The target is a capsid cement protein from Proteus.

Target sequence: MAKNYIQAGNTIAIHNTTQHRIKSGQLVFVGKIATVALTDIAIKSVGDGITEGVFLLNKKVGITLKAGTVALVKNNEVVETEGMPAGMVWQDVEASDSAIAVKLNVAMPKQE

Starting nanobody, numbered sequentially along the chain: EVQLLESGGGEVQPGGSLRLSCAASGFTVSDYDMSWYRQAPGKQREWVSTIITEGNTYYAESVKGRFTISRDNAKNTLYLQMSSLRAEDTAVYYCAKGSIEVSRGQVRHEKYWGQGTLVTVKP

Predicted starting complex, target first:
Amino acid sequence: MAKNYIQAGNTIAIHNTTQHRIKSGQLVFVGKIATVALTDIAIKSVGDGITEGVFLLNKKVGITLKAGTVALVKNNEVVETEGMPAGMVWQDVEASDSAIAVKLNVAMPKQE
Amino acid sequence: EVQLLESGGGEVQPGGSLRLSCAASGFTVSDYDMSWYRQAPGKQREWVSTIITEGNTYYAESVKGRFTISRDNAKNTLYLQMSSLRAEDTAVYYCAKGSIEVSRGQVRHEKYWGQGTLVTVKP
């Protein structure tokens, strides 16, 4: 194992500095890293978030999204514009869908 | 057996109002996201409005402020109250039941449709 190895990187610590309990399965950003909380995390407590995999997230009803596009998140739901990138949309969704599959922390390379 | 029966369509003058109903059987309306769609002649079916299981409501921009989706759980019925109707609202309106099937790494968004009810807004 390389001397600079720290960890596998599939999980990261979530420090709950908000005024609300974080629920298991909730999308939580640690900096710009999208995570899904593995457990409920009490106020002023630390828990673990998973940083990879495909997760079913809330989607703003009224928008359509295509597989392979960037999943942007605002207010704990995937939105069309003006959100933090959480990963890649895994499957097409229609306007009426309230949930969307997202692969965390991946993006399509931009062509220069 | 899932069945959705739309009613309440008809002819109306511009600026008028109609209330569409969708009687559901074979499932409980409040347990699913329920939607209205419409299809004008020669056009693709377009999303109009959704009420999710939590009760929140959502609208296409073209109908926001004019249409109201609601449900009556005792009657197992979905409604669309339409007001300030315009010629471009002329379409067959469909009720739709949404469900999400998650099984063995697959997510499927299933839709079940009614027969439709025609709304005609005269020029």

Every structure and binding outcome here is a model's prediction, and none has been measured.

What happens if the binder takes I52Y, in CDR2? The design ranks lower than the start. Ile52 only grazes the target's Val61 and Ser98, and with tyrosine the model cannot place the binder confidently. There may be too little room for a ring, and the start remains the incumbent.

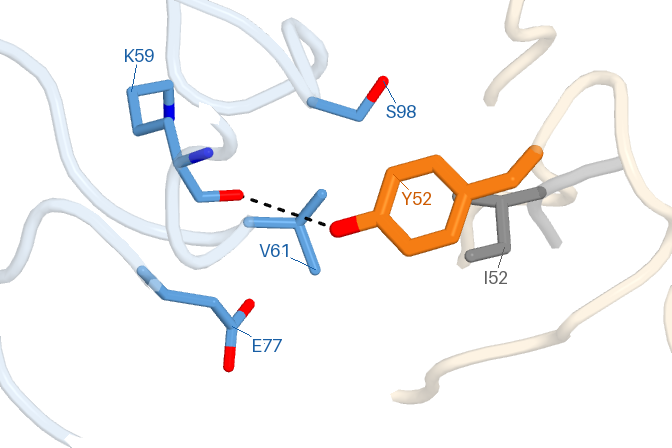
I52Y, with the old side chain in gray, the new one in orange, and target residues Lys59, Val61, Glu77 and Ser98 in blue. Only one of the repeated predictions is pictured each time, with dashes for its possible hydrogen bonds; some don't hold up in repeat predictions, and the text doesn't count them.

What about S35T, Y58M, I100N and H109Q, spread across the three CDRs? Together they are predicted to be harmful. The binder's His109 had packed against target Val93, Asp97 and Ala99, hydrogen bonding to Asp97 and the Ala99 backbone, while its Tyr58 lay against target Val61. Its Ser35 and Ile100 made only faint contact. With no reliable pose for the variant, we cannot apportion blame.

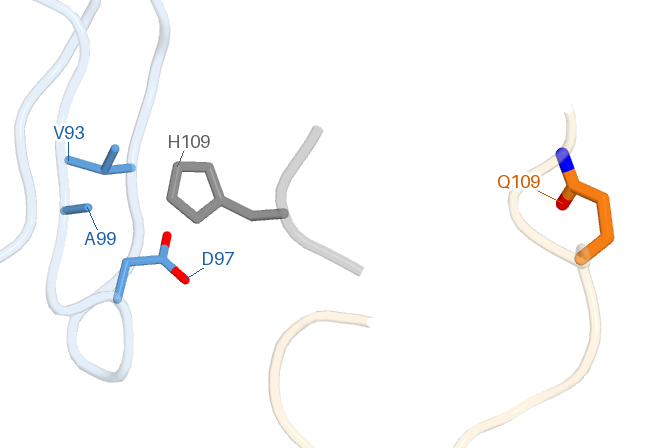
H109Q, overlaid on the earlier pose, with target Val93, Asp97 and Ala99.

How does I52W fare alongside V107T, in CDR3? The pair ranks lower, and its placement is uncertain. The binder's Val107 had rested on target Leu56, with a backbone hydrogen bond to Gln91. Threonine's hydroxyl may suit that greasy neighbor poorly, or tryptophan may crowd position 52.

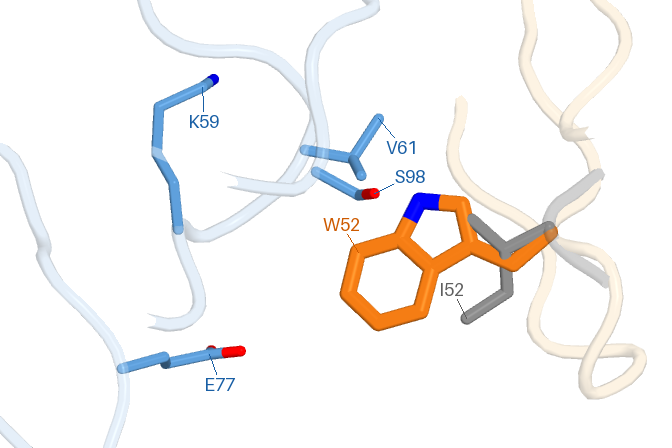
I52W, overlaid on the earlier pose, with target Lys59, Val61, Glu77 and Ser98.

And if S35K, I52F, I100T and H109N arrive together? This trial also ranks lower, with no convincing docking. The first three replace residues that merely brush the target. Asparagine may fall short of target Asp97 and Ala99, which histidine reached, but added bulk at binder positions 35 and 52 could matter as much.

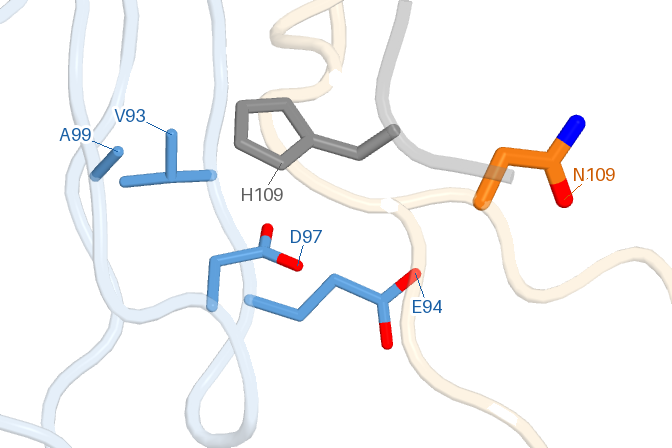
H109N, overlaid on the earlier pose, with target Val93, Glu94, Asp97 and Ala99.

What does H109S do on its own? It is predicted to be harmful. No dependable complex emerges, but this time only one position is responsible. Serine can hydrogen bond, yet it is probably too short to replace histidine's bonds to target Asp97 and Ala99, or the ring's packing.

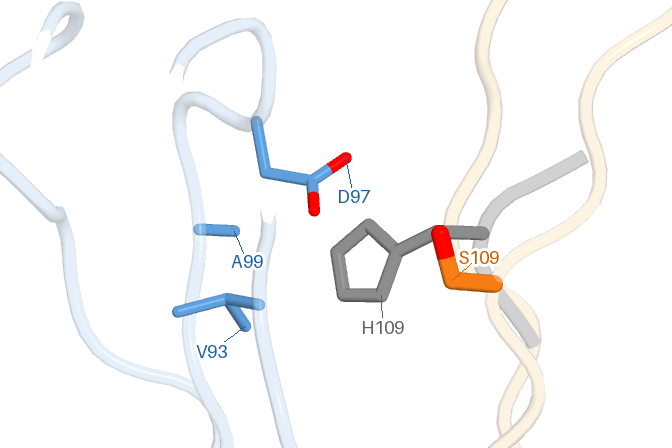
H109S beside target Val93, Asp97 and Ala99.

Where do S35Y, I52S, V102S and H109F leave the design? It ranks lower, and the model is unsure where it sits. Phenylalanine keeps a ring at 109 but lacks histidine's hydrogen-bonding nitrogens. That is only a candidate cause, since the other changes alter glancing contacts with target Ser96, Val61, Ser98 and Leu56.

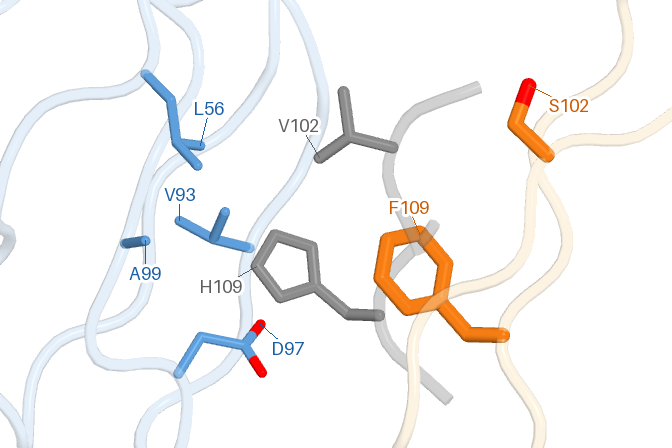
H109F and V102S, overlaid on the earlier pose, with target Leu56, Val93, Asp97 and Ala99.

What if two CDR3 valines each gain a carbon, through V102I and V107I? The result ranks higher and becomes the incumbent. The binder's Ile107 keeps the packing on target Leu56 and the backbone bond to Gln91, and also reaches Ala101. Its Ile102 makes no lasting contact, where valine had skimmed Leu56. Wider hydrophobic packing at 107 is the likelier explanation, though neither change is tested alone.

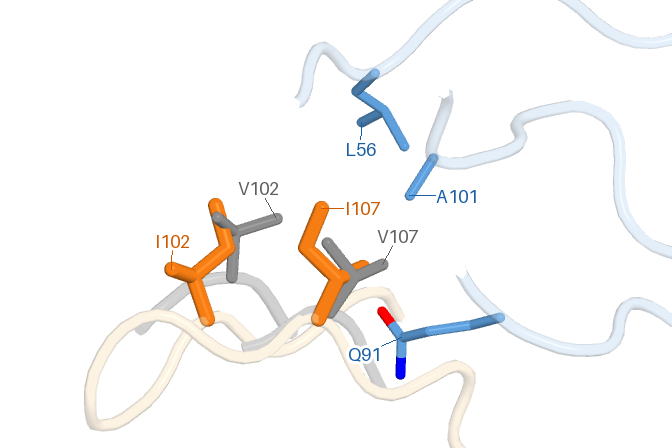
V107I and V102I with target Leu56, Gln91 and Ala101.

How does Y58F, which removes a hydroxyl from CDR2, compare? It ranks far lower, with no trustworthy pose. Tyr58 packs against target Val61, as phenylalanine should also be able to do, so the contacts do not explain the drop. Perhaps this position prefers a ring with some polarity.

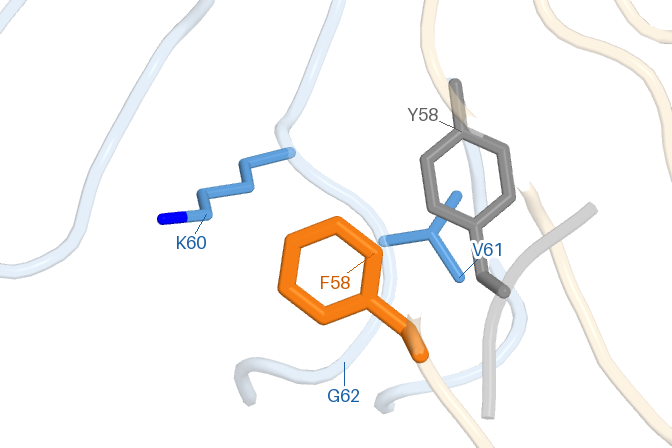
Y58F near target Lys60, Val61 and Gly62.

What comes of adding aromatic rings with D33F, in CDR1, and I107Y? The pair is predicted to be very harmful, and the binder finds no clear placement. Phenylalanine cannot reproduce Asp33's hydrogen bond to target Ser98, while tyrosine may be too bulky where isoleucine met target Leu56 and Ala101. Either could account for the fall.

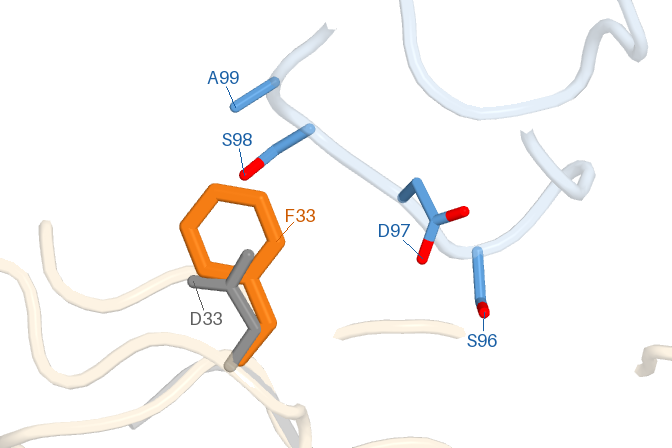
D33F, overlaid on the earlier pose, with target Ser96, Asp97, Ser98 and Ala99.

And H109R, back in CDR3? It ranks higher and is carried forward. In the incumbent, histidine packed on target Asp97 and Ala99 and bonded to the Ala99 backbone. Arginine retains that bond, forms a salt bridge with Asp97, and both packs against and hydrogen bonds to target Gln91. Reach and positive charge appear to suit this spot, which also fits serine's poorer showing.

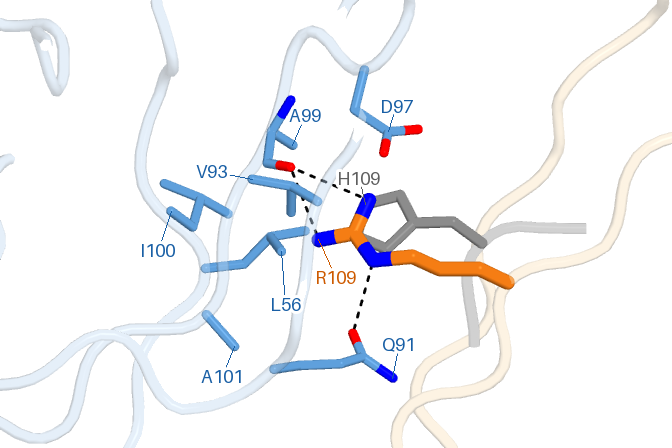
H109R among target Leu56, Gln91, Val93, Asp97, Ala99, Ile100 and Ala101.

What is the effect of D33Q alone? The design ranks far lower and cannot be docked with confidence. Glutamine is still polar, but it is longer than aspartate and uncharged. The hydrogen bond to target Ser98 may therefore depend on aspartate's length, its charge, or both.

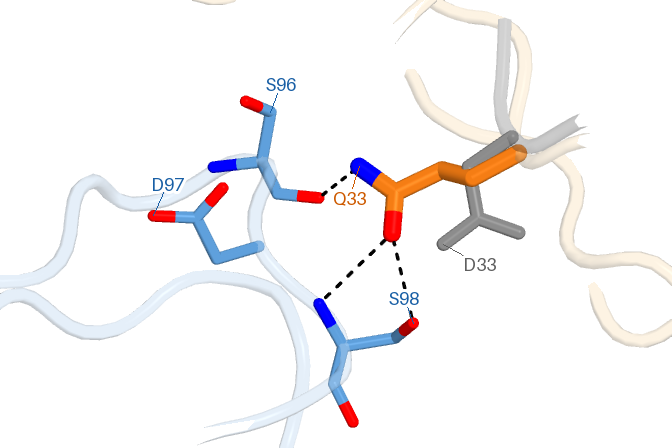
D33Q beside target Ser96, Asp97 and Ser98.

How about V29I and D31N in CDR1, N56S in CDR2 and G98S in CDR3? The set is predicted to be helpful, and all four join the incumbent. None of the old residues held a steady contact, and among the new ones only the binder's Ser98 touches the target, lightly, at Ser96. The contacts explain little here, though the changes might influence loop shape.

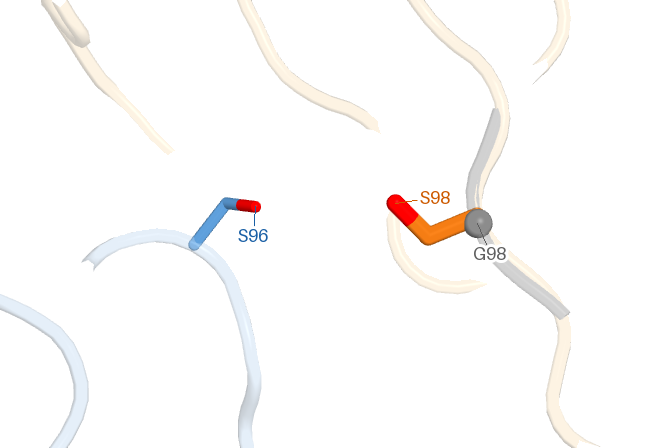
The binder's G98S next to target Ser96.

What follows from D33E, S35A, Y58W and R109S? This combination ranks far lower, leaving the pose unresolved. It removes the arginine that bonded to target Gln91, Asp97 and Ala99, and alters the residues facing target Ser98, Ser96 and Val61. Serine at 109 has already fared poorly alone, so it probably contributes.

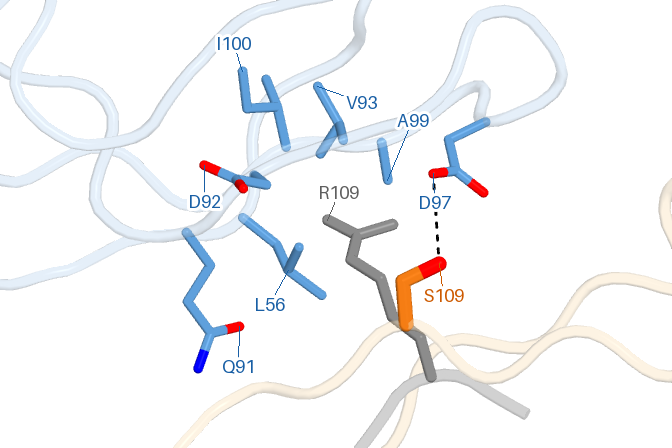
R109S with target Leu56, Gln91, Asp92, Val93, Asp97, Ala99 and Ile100.

Where does Y58M land when paired with K111R, in CDR3? It ranks far lower, again without a credible pose. In the incumbent, Lys111 forms a salt bridge with target Glu94 and a hydrogen bond to Ser96. Arginine preserves the charge but has a broader tip, and methionine gives up the ring against target Val61. This trial cannot separate the two effects.

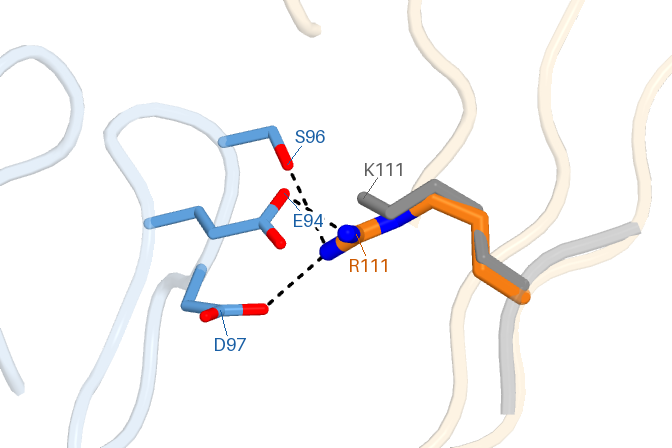
K111R near target Glu94, Ser96 and Asp97.

What does T50N do in CDR2? It is predicted to be harmful. Asparagine keeps threonine's packing on target Val61 and adds a hydrogen bond to the Ser96 backbone, but the binder's framework Tyr37 stops packing on that same serine. A new bond, it seems, need not repay what a neighbor loses.

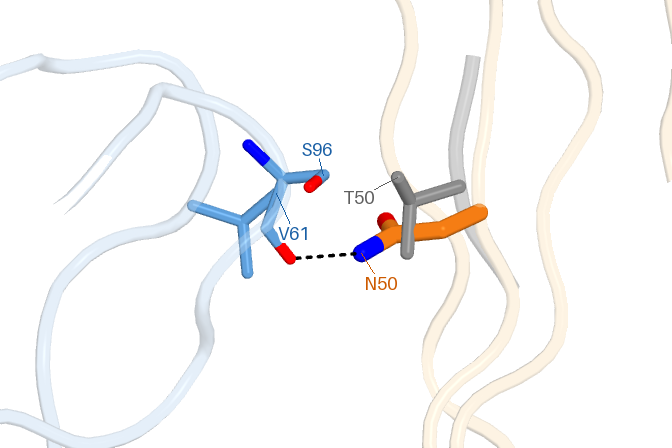
T50N with target Val61 and Ser96.

How do E54T and Y58H, both in CDR2, fare? They rank higher together, giving a new incumbent. Position 54 has no stable target contact before or after, and His58 packs on target Val61 as tyrosine did. Elsewhere, the binder's Ile107 loses its packing on target Ala101, so the contacts do not account for the gain. Histidine fits the idea of a polar ring at 58, but cannot take sole credit.

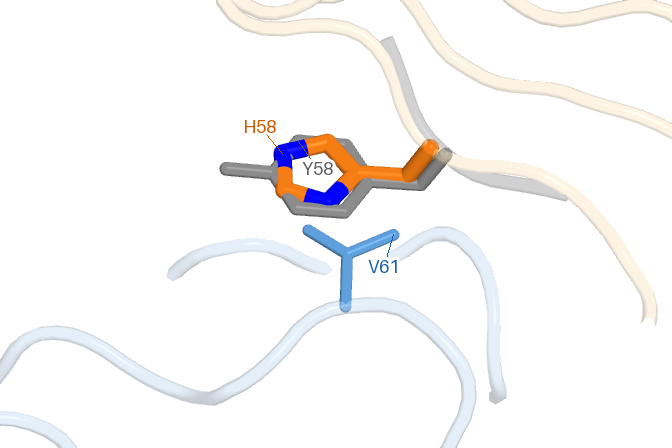
Y58H beside target Val61.

And what of D33T with I102T? The pair ranks far lower, so the incumbent stands. Thr33 only brushes target Ser96 and Ser98, without aspartate's hydrogen bond, while either residue at 102 just skims target Leu56. The binder's Arg109 also loses its bond to target Gln91. Those lost bonds plausibly explain the drop, and agree with the other trials that replace Asp33.

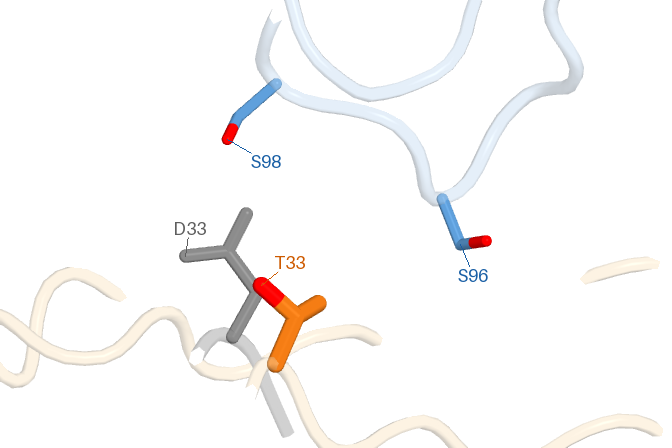
D33T beside target Ser96 and Ser98.

The best design overall carries V29I, D31N, E54T, N56S, Y58H, G98S, V102I, V107I and H109R. It ranks far higher than the start, and its interface is predicted with moderate confidence.

Final sequence: EVQLLESGGGEVQPGGSLRLSCAASGFTISNYDMSWYRQAPGKQREWVSTIITTGSTHYAESVKGRFTISRDNAKNTLYLQMSSLRAEDTAVYYCAKSSIEISRGQIRREKYWGQGTLVTVKP

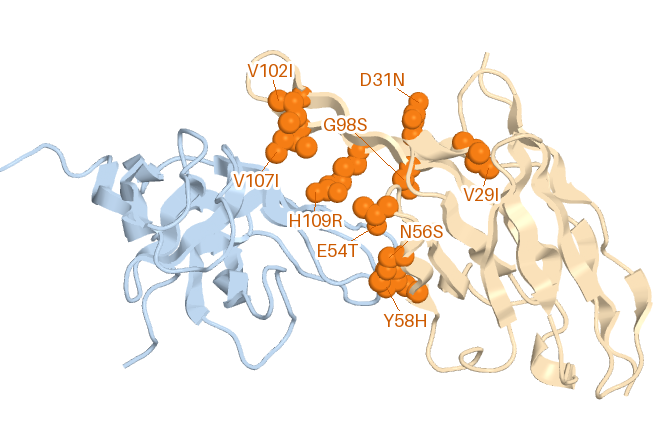
The whole final complex, with the target in pale blue, the binder in pale orange, and side chains that differ from the start as orange spheres.

So what does this target want from a binder? Along its stretch from Gln91 to Ala99, the predictions favor closely matched polar partners. Binder position 109 does best with a long, positive arginine that reaches target Gln91, Asp97 and the Ala99 backbone. Position 33 favors aspartate, bonded to target Ser98. The binder's Lys111 and Tyr37 both engage target Glu94 and Ser96, though lysine is never replaced alone and Tyr37 is never varied.

Around target Val61, the favored design packs Thr50, the untested framework Trp47, and a polar ring at 58, where tyrosine and histidine both appear in incumbents. At 107 it has isoleucine, which lies against target Gln91 and bonds to it through the backbone.

The predictions argue against replacing the binder's Asp33, shortening 109 to serine, putting phenylalanine at 58 or asparagine at 50, and placing a large ring at 52.